# Nanobody mutations against a CGGC domain-containing protein

The target, a CGGC domain-containing protein: MAKKIGIIFCEKIQDQTCIGCAKCFKAVNNKAFVFEGGDDRQVVFNTSCGDCPGLVLPKLQLQKMVLDALDEKVDEIYFGTCVKKATAIMNCPMNIDAIKKKIEEMFKVPVAVGTHDY

The starting nanobody, numbered sequentially along its chain: QVQLVESGGGVVQAGGSLRLSCAASGSDSDYLLMAWYRQAPGNVRRLVAAILVSLGATNYEDSVRGRFTISRDNAENTVSLQMNSLKPEDTAIYYCNVFYYDRSRRRYALSWGQGTQVTVSS

Modelled complex:
């Protein structure tokens, strides 16, 4: 069975350098980069971080309640490479490691950082 | 900015009931998630109950499930928490919380109420 995944993108970068999250979807669909390894994956949500500063936890709490209401399960969550870029070189104040752990606790699934190359 | 006005806190005997209310007003906004949190002395603020505005689905902390009921009045943008069978462990400051999209500013935002004290005596 396909693993069901969610992707979290950066609210500010999506419309500037990664239009429509096309690189993330291409990586998933072609089993490329972090998705190498043969598992089929189905994206069940694609949601923003809620914009700086630090709205990602309420945004993911909202996302979880939507998924639960729709009887939809998620197996893995990924921060898109856009979030990795934002925290590394664009002054996003998110402590991505700490937030990753809180999301893992909230959903009880693994969370990874990065989906593709720059 | 959305402003939140809480009411309904107080002192009550164990086994009693209280109803908290939170009225949201202000900006031209789409409300997404409305919630109650609580903070006991020496502890972090924790979620008690939440309601998903679009679908009406609710979620509860395990310790309050079956005793507390969150509800929303669609017309009034008011969220309430009916608290029954209160225990001393429920003593805390209760905070209303709203996650929303501010249409005029074109961004998500989070608002907190000032908090209302609930004290449950043995």
């Amino acid at each position: 069975m396909a693993k069901k995944i969610g992707i979290i993108f950066c609210e500010k970068i999506q419309d500037q350098t990664c239009i429509g999250c096309a690189k993330c979807f291409k990586a998933v669909n072609n089993k490329a980069f972090v998705f190498e390894g043969g598992d089929d994956r189905q994206v069940v949500f694609n949601t923003s971080c809620g914009d700086c500063p630090g709205l990602v936890l309420p945004k993911l709490q909202l996302q979880k309640m939507v998924l639960d209401a729709l009887d939809e399960k998620v197996d893995e969550i990924y921060f898109g490479t856009c979030v990795k870029k934002a925290t590394a070189i664009m002054n996003c104040p998110m402590n991505i490691d700490a937030i990753k752990k809180k999301i893992e606790e909230m959903f009880k699934v693994p969370v990874a950082v990065g989906t593709h190359d720059y | 900015q959305v402003q939140l006005v809480e009411s309904g806190g107080g002192v009550v005997q164990a086994g009693g009931s209280l109803r908290l209310s939170c009225a949201a007003s202000g900006s031209d906004s789409d409300y997404l998630l409305m919630a109650w949190y609580r903070q006991a002395p020496g502890n972090v603020r924790r979620l008690v109950a939440a309601i998903l505005v679009s679908l009406g689905a609710t979620n509860y902390e395990d310790s309050v499930r079956g005793r507390f009921t969150i509800s929303r009045d669609n017309a009034e943008n008011t969220v309430s928490l009916q608290m029954n069978s209160l225990k001393p462990e429920d003593t805390a400051i209760y905070y209303c919380n709203v996650f929303y999209y501010d249409r005029s500013r074109r961004r998500y935002a989070l608002s907190w109420g000032q908090g209302t004290q609930v004290t449950v005596s043995s």

All structures and mutation effects here were predicted by computer, and none was measured.

## Isoleucine in place of Leu33, arginine in place of Asp102, serine in place of Tyr108

Together, these nanobody mutations were computed to be unfavorable, and the starting design remained the parent sequence. Leu33 in CDR1 had rested on the target's Gln61, Leu62 and Met65, and Tyr108 in CDR3 on its Gly50 and Lys59. Asp102 had no consistent partner. The candidate could not be placed reliably, perhaps because two contacting side chains changed shape at once.

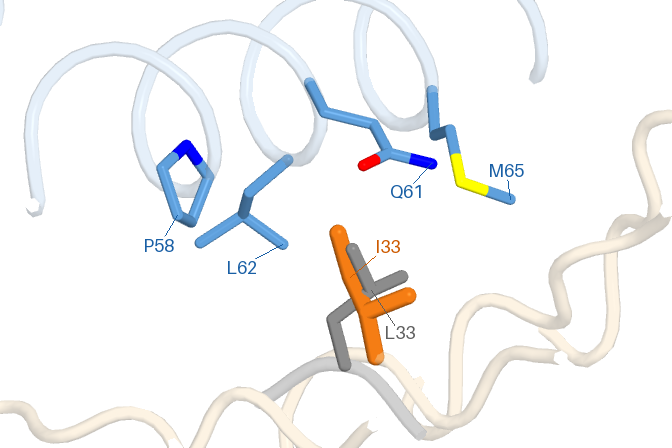
Isoleucine in place of Leu33 near the target's Pro58, Gln61, Leu62 and Met65, with the old side chain gray, the new one orange and target residues blue. These views use one predicted model apiece and draw its polar contacts as dashes; only those that persist from model to model count as bonds in the text.

## Lysine in place of Leu32

This CDR1 mutation was computed to be favorable and entered the parent sequence. Both side chains lay against the target's Leu62, so the contacts did not explain the gain. Lysine may have preserved the packing through its hydrocarbon stem while offering water a charged tip.

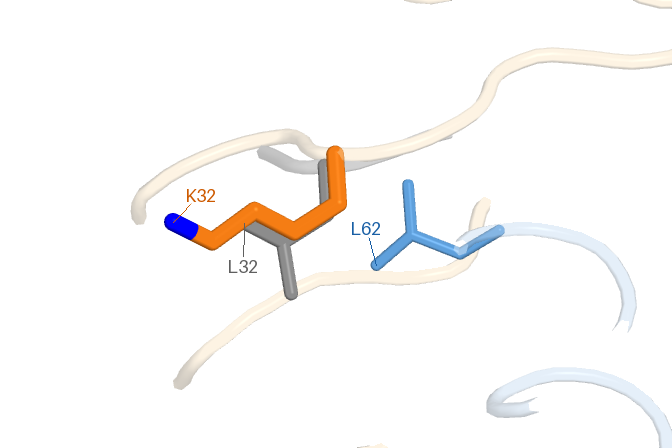
Lysine in place of Leu32, beside the target's Leu62.

## Tyrosine in place of Leu52, tryptophan in place of Phe99, valine in place of Tyr108

The combination was computed to be strongly unfavorable and was dropped. In the parent sequence, Leu52 in CDR2 covered the target's Met65 and Val66, while Phe99 in CDR3 met its Pro58, Lys59 and Leu62. Larger rings may have crowded this helical surface, and valine may have fallen short of Lys59, but no dependable pose emerged.

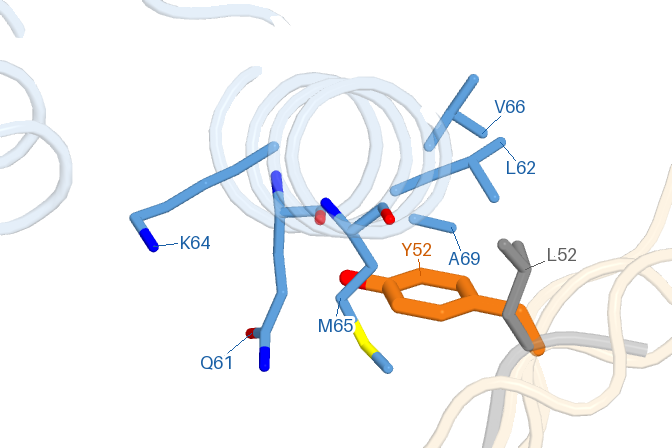
Tyrosine in place of Leu52, overlaid on the parent's pose near the target's Leu62, Met65 and Val66.

## Glutamine in place of Leu110

The computed effect was neutral, so leucine stayed. This CDR3 position exchanged a contact with the target's Pro58 for one with the target's Leu55, suggesting that a polar side chain of similar size could serve here.

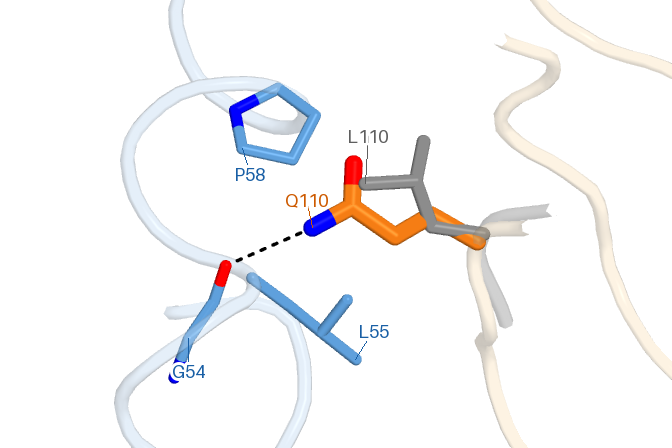
Glutamine in place of Leu110, with the target's Gly54, Leu55 and Pro58.

## Glutamate in place of Ala57, tyrosine in place of Asn59, histidine in place of Leu110

A strongly unfavorable result was computed, leaving the parent sequence unchanged. In CDR2, Ala57 had grazed the target's Met65 and Ala69, and Asn59 had leaned on Met65. Added bulk there may have been hard to accommodate, although the uncertain pose left histidine's share unknown.

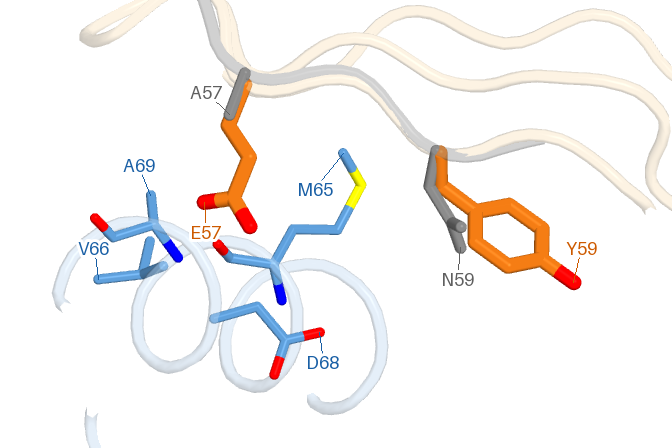
Tyrosine in place of Asn59 and glutamate in place of Ala57, overlaid on the parent's pose by the target's Met65, Asp68 and Ala69.

## Alanine in place of Leu33

On its own, this mutation was computed to be highly unfavorable, and it was discarded. Leucine had spanned the target's Gln61, Leu62 and Met65, whereas the alanine candidate had no convincing placement. A methyl group probably left too much of that patch uncovered.

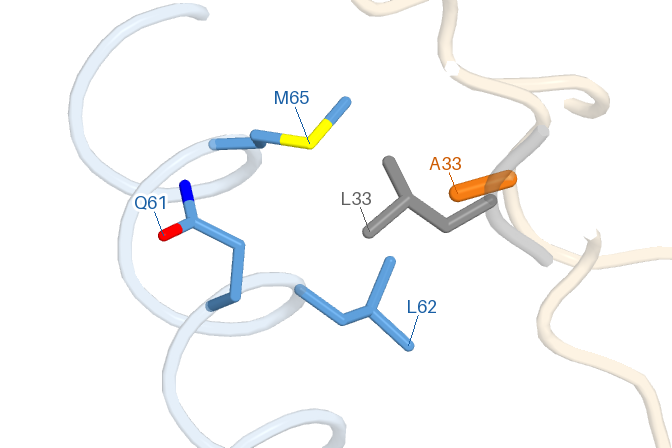
Alanine in place of Leu33, facing the target's Gln61, Leu62 and Met65.

## Tryptophan in place of Phe99

This single change was also computed to be highly unfavorable, and phenylalanine was retained. Its ring had fitted against the target's Pro58, Lys59 and Leu62. With tryptophan the pose became unreliable, suggesting that the site needed a particular shape more than additional aromatic surface.

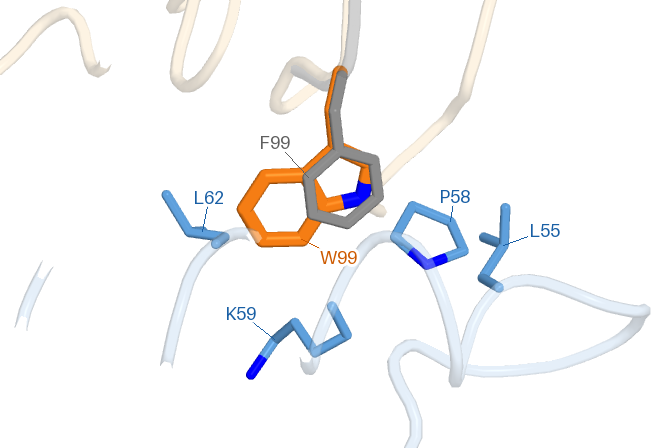
Tryptophan in place of Phe99, overlaid on the parent's pose among the target's Leu55, Pro58, Lys59 and Leu62.

## Glutamate in place of Ala50, phenylalanine in place of Leu52, alanine in place of Tyr108

The candidate was computed to be markedly unfavorable and went no further. Ala50 and Leu52 in CDR2 had both touched the target's Met65, and Tyr108 its Lys59. No clear pose remained. A charge beside methionine, crowding by phenylalanine or loss of the tyrosine ring could each have contributed.

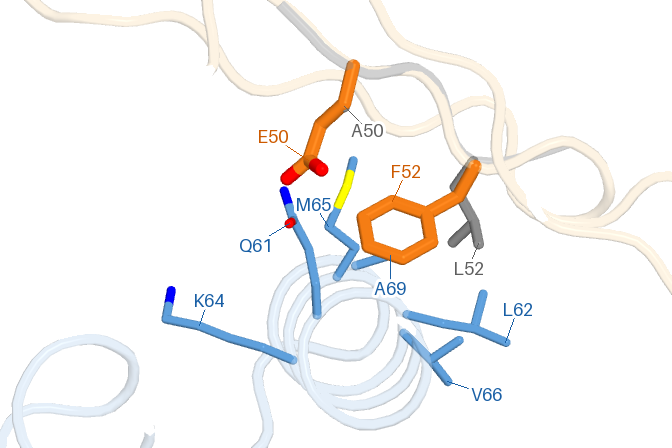
Phenylalanine in place of Leu52 and glutamate in place of Ala50, overlaid on the parent's pose around the target's Met65 and Val66.

## Threonine in place of Ala50, phenylalanine in place of Ile51, tryptophan in place of Tyr108

These mutations were computed to make little difference and were not adopted. Thr50 maintained the contact with the target's Met65, while Phe51 lost isoleucine's marginal one. Trp108 reached the target's Gly50 and Leu62 as well as Lys59, but the broader coverage brought no net gain in this combination.

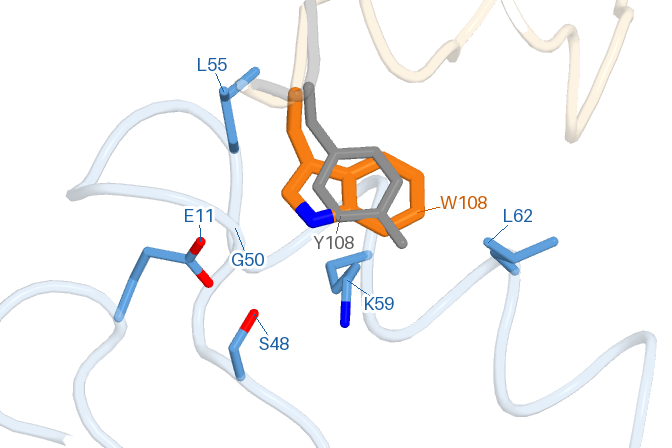
Tryptophan in place of Tyr108, near the target's Gly50, Lys59 and Leu62.

## Valine in place of Asn59, methionine in place of Phe99, tryptophan in place of Ala109

The set was computed to be very unfavorable, so the parent sequence stood. Asn59 had met the target's Met65, and Ala109 in CDR3 had only brushed the target's Leu55. The candidate's placement was uncertain. Flexible methionine may have been a poor substitute for the flat ring against the target's Pro58, Lys59 and Leu62, though either accompanying mutation could have mattered.

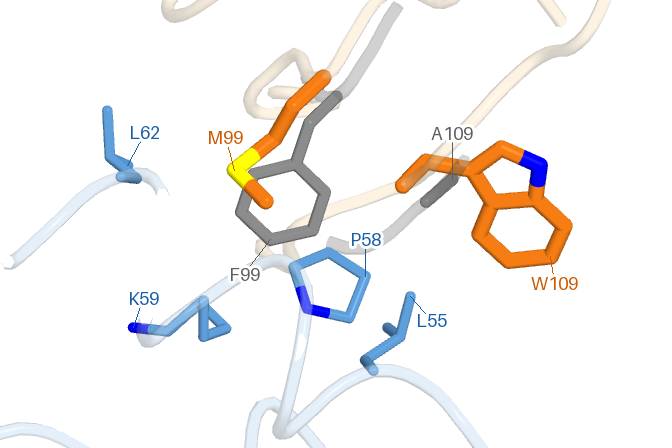
Methionine in place of Phe99 and tryptophan in place of Ala109, near the target's Leu55, Pro58, Lys59 and Leu62.

## Leucine in place of Lys32, phenylalanine in place of Tyr108, alanine in place of Leu110

Computed to be strongly unfavorable, this candidate was set aside. The original side chains had contacted the target's Leu62, Lys59 and Pro58, respectively, and no trustworthy pose survived. Restoring Leu32 undid an earlier gain, and removing tyrosine's hydroxyl or shortening position 110 may have added to the cost.

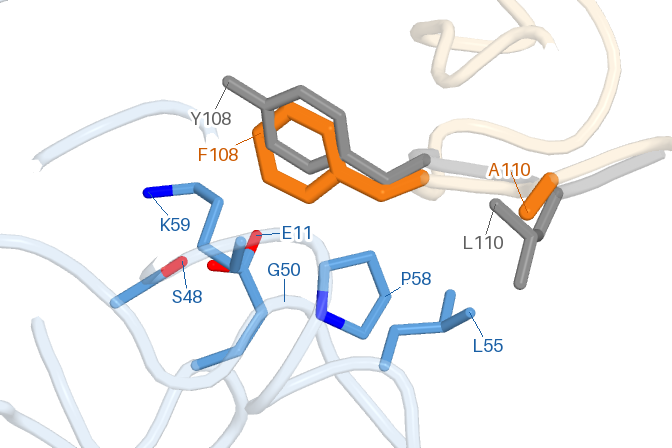
Phenylalanine in place of Tyr108 and alanine in place of Leu110, near the target's Gly50, Leu55, Pro58 and Lys59.

## Tyrosine in place of Leu52, leucine in place of Ala57, glycine in place of Leu110

The computed outcome was very unfavorable, and none was kept. With the pose unresolved, possible causes included extra CDR2 bulk around the target's Met65, Val66 and Ala69, and removal of the side chain that had touched its Pro58.

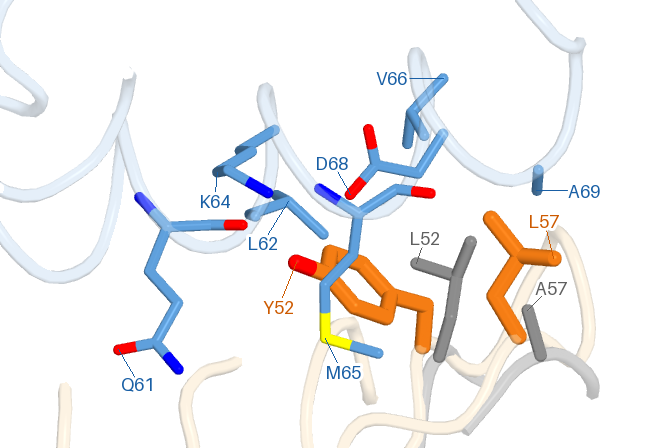
Tyrosine in place of Leu52 and leucine in place of Ala57, overlaid on the parent's pose by the target's Met65, Val66 and Ala69.

## Isoleucine in place of Ser29, tyrosine in place of Leu33, aspartate in place of Asn59

This trio was computed to be strongly favorable and was carried into the parent sequence. Tyr33 retained leucine's contacts and extended to the target's Pro58. Asp59 still touched the target's Met65, adding a hydrogen bond to its Gln61 and a salt bridge to its Lys64. The nanobody's Leu55 also gained contact with the target's Ala69, while position 29 in CDR1 still had no regular partner. Wider packing and complementary charge plausibly helped, but their contributions were not separated.

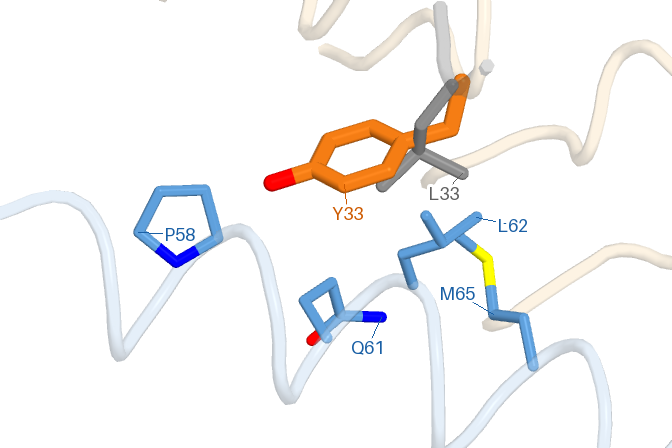
Tyrosine in place of Leu33, against the target's Pro58, Gln61, Leu62 and Met65.

## Leucine in place of Asp59, valine in place of Phe99, methionine in place of Leu110

These changes were computed to be highly unfavorable and were rejected. Leucine could not reproduce aspartate's polar bonds to the target's Gln61 and Lys64, and valine offered less surface to its Pro58, Lys59 and Leu62. Either loss might explain why the candidate had no reliable pose.

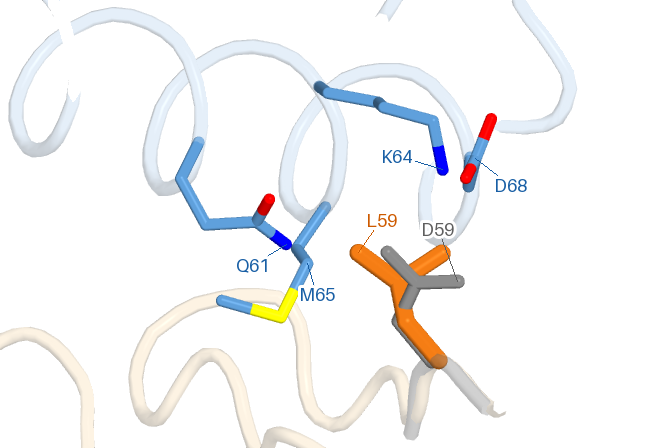
Leucine in place of Asp59, overlaid on the parent's pose near the target's Gln61, Lys64 and Met65.

## Valine in place of Leu55, arginine in place of Asp102, glutamine in place of Leu110

A favorable effect was computed, and all three joined the parent sequence. In CDR2, Val55 only skimmed the target's Ala69, and Ala57 lost its packing there. Gln110 again moved from the target's Pro58 to the target's Leu55, while Arg102 made no lasting contact. Elsewhere, Tyr33 gained a hydrogen bond to the backbone of the target's Pro58, and the nanobody's Arg107 formed a salt bridge with the target's Asp51. The benefit may therefore have been indirect.

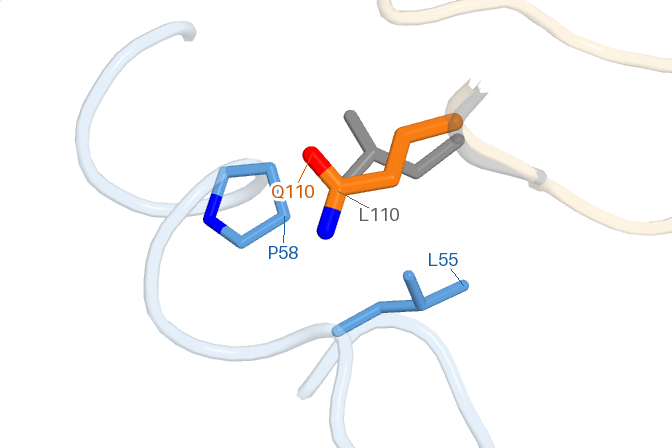
Glutamine in place of Leu110, beside the target's Leu55 and Pro58.

## Asparagine in place of Tyr33, phenylalanine in place of Leu52, lysine in place of Asp59

The candidate was computed to be strongly unfavorable and did not replace the parent sequence. Its pose was indeterminate. Asparagine lacked tyrosine's reach across the target's Pro58, Gln61, Leu62 and Met65, lysine probably faced repulsion from the target's Lys64, and phenylalanine may have crowded its Met65 and Val66.

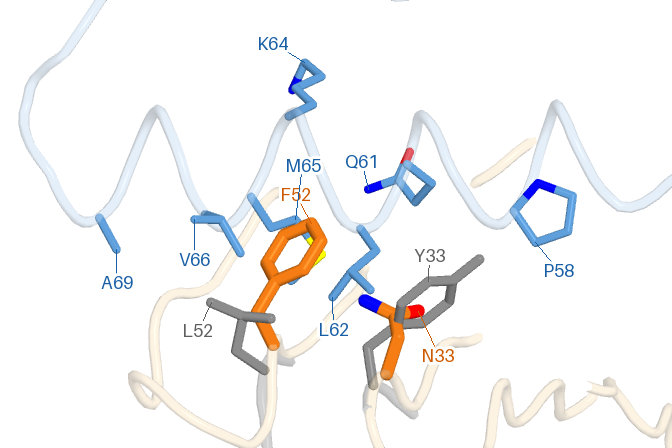
Phenylalanine in place of Leu52 and asparagine in place of Tyr33, overlaid on the parent's pose along the target's Pro58, Leu62, Met65 and Val66.

## What the predictions favored

The best design overall: QVQLVESGGGVVQAGGSLRLSCAASGSDIDYKYMAWYRQAPGNVRRLVAAILVSVGATDYEDSVRGRFTISRDNAENTVSLQMNSLKPEDTAIYYCNVFYYRRSRRRYAQSWGQGTQVTVSS

It carried Ile29, Lys32, Tyr33, Val55, Asp59, Arg102 and Gln110. Its interface was confidently modelled and computed to be far more favorable than the starting one.

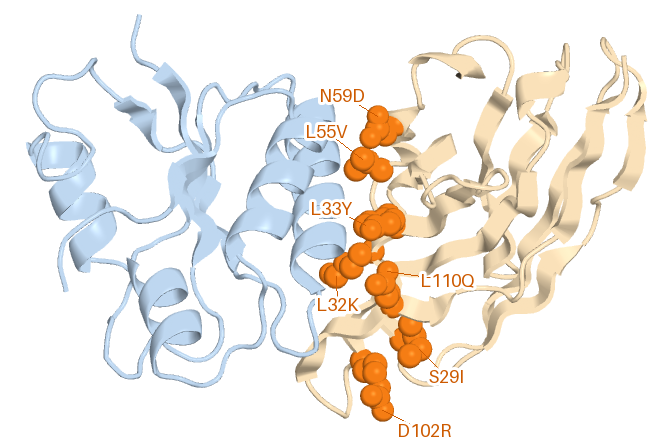
The final complex, with the target pale blue, the nanobody pale orange and side chains differing from the start as orange spheres.

The predictions favored close packing on the target's helical surface from Pro58 to Val66. The nanobody supplied this through tyrosine at 33, phenylalanine at 99, leucine at 52 and a small residue at 50. Lysine was preferred to leucine at 32, an aromatic ring at 108 covered the target's Lys59, and position 110 accepted glutamine.

Complementary charges accompanied that packing: the nanobody's Asp59, Arg107 and framework Arg46 paired with the target's Lys64, Asp51 and Glu105, respectively, although Arg107 also sat near the like-charged target Lys12.

The clearest changes to avoid were alanine at 33 and tryptophan at 99, each unfavorable alone. Aromatic rings at 52, small residues at 108, and leucine or lysine in place of Asp59 were also disfavored, but only in combination with other mutations.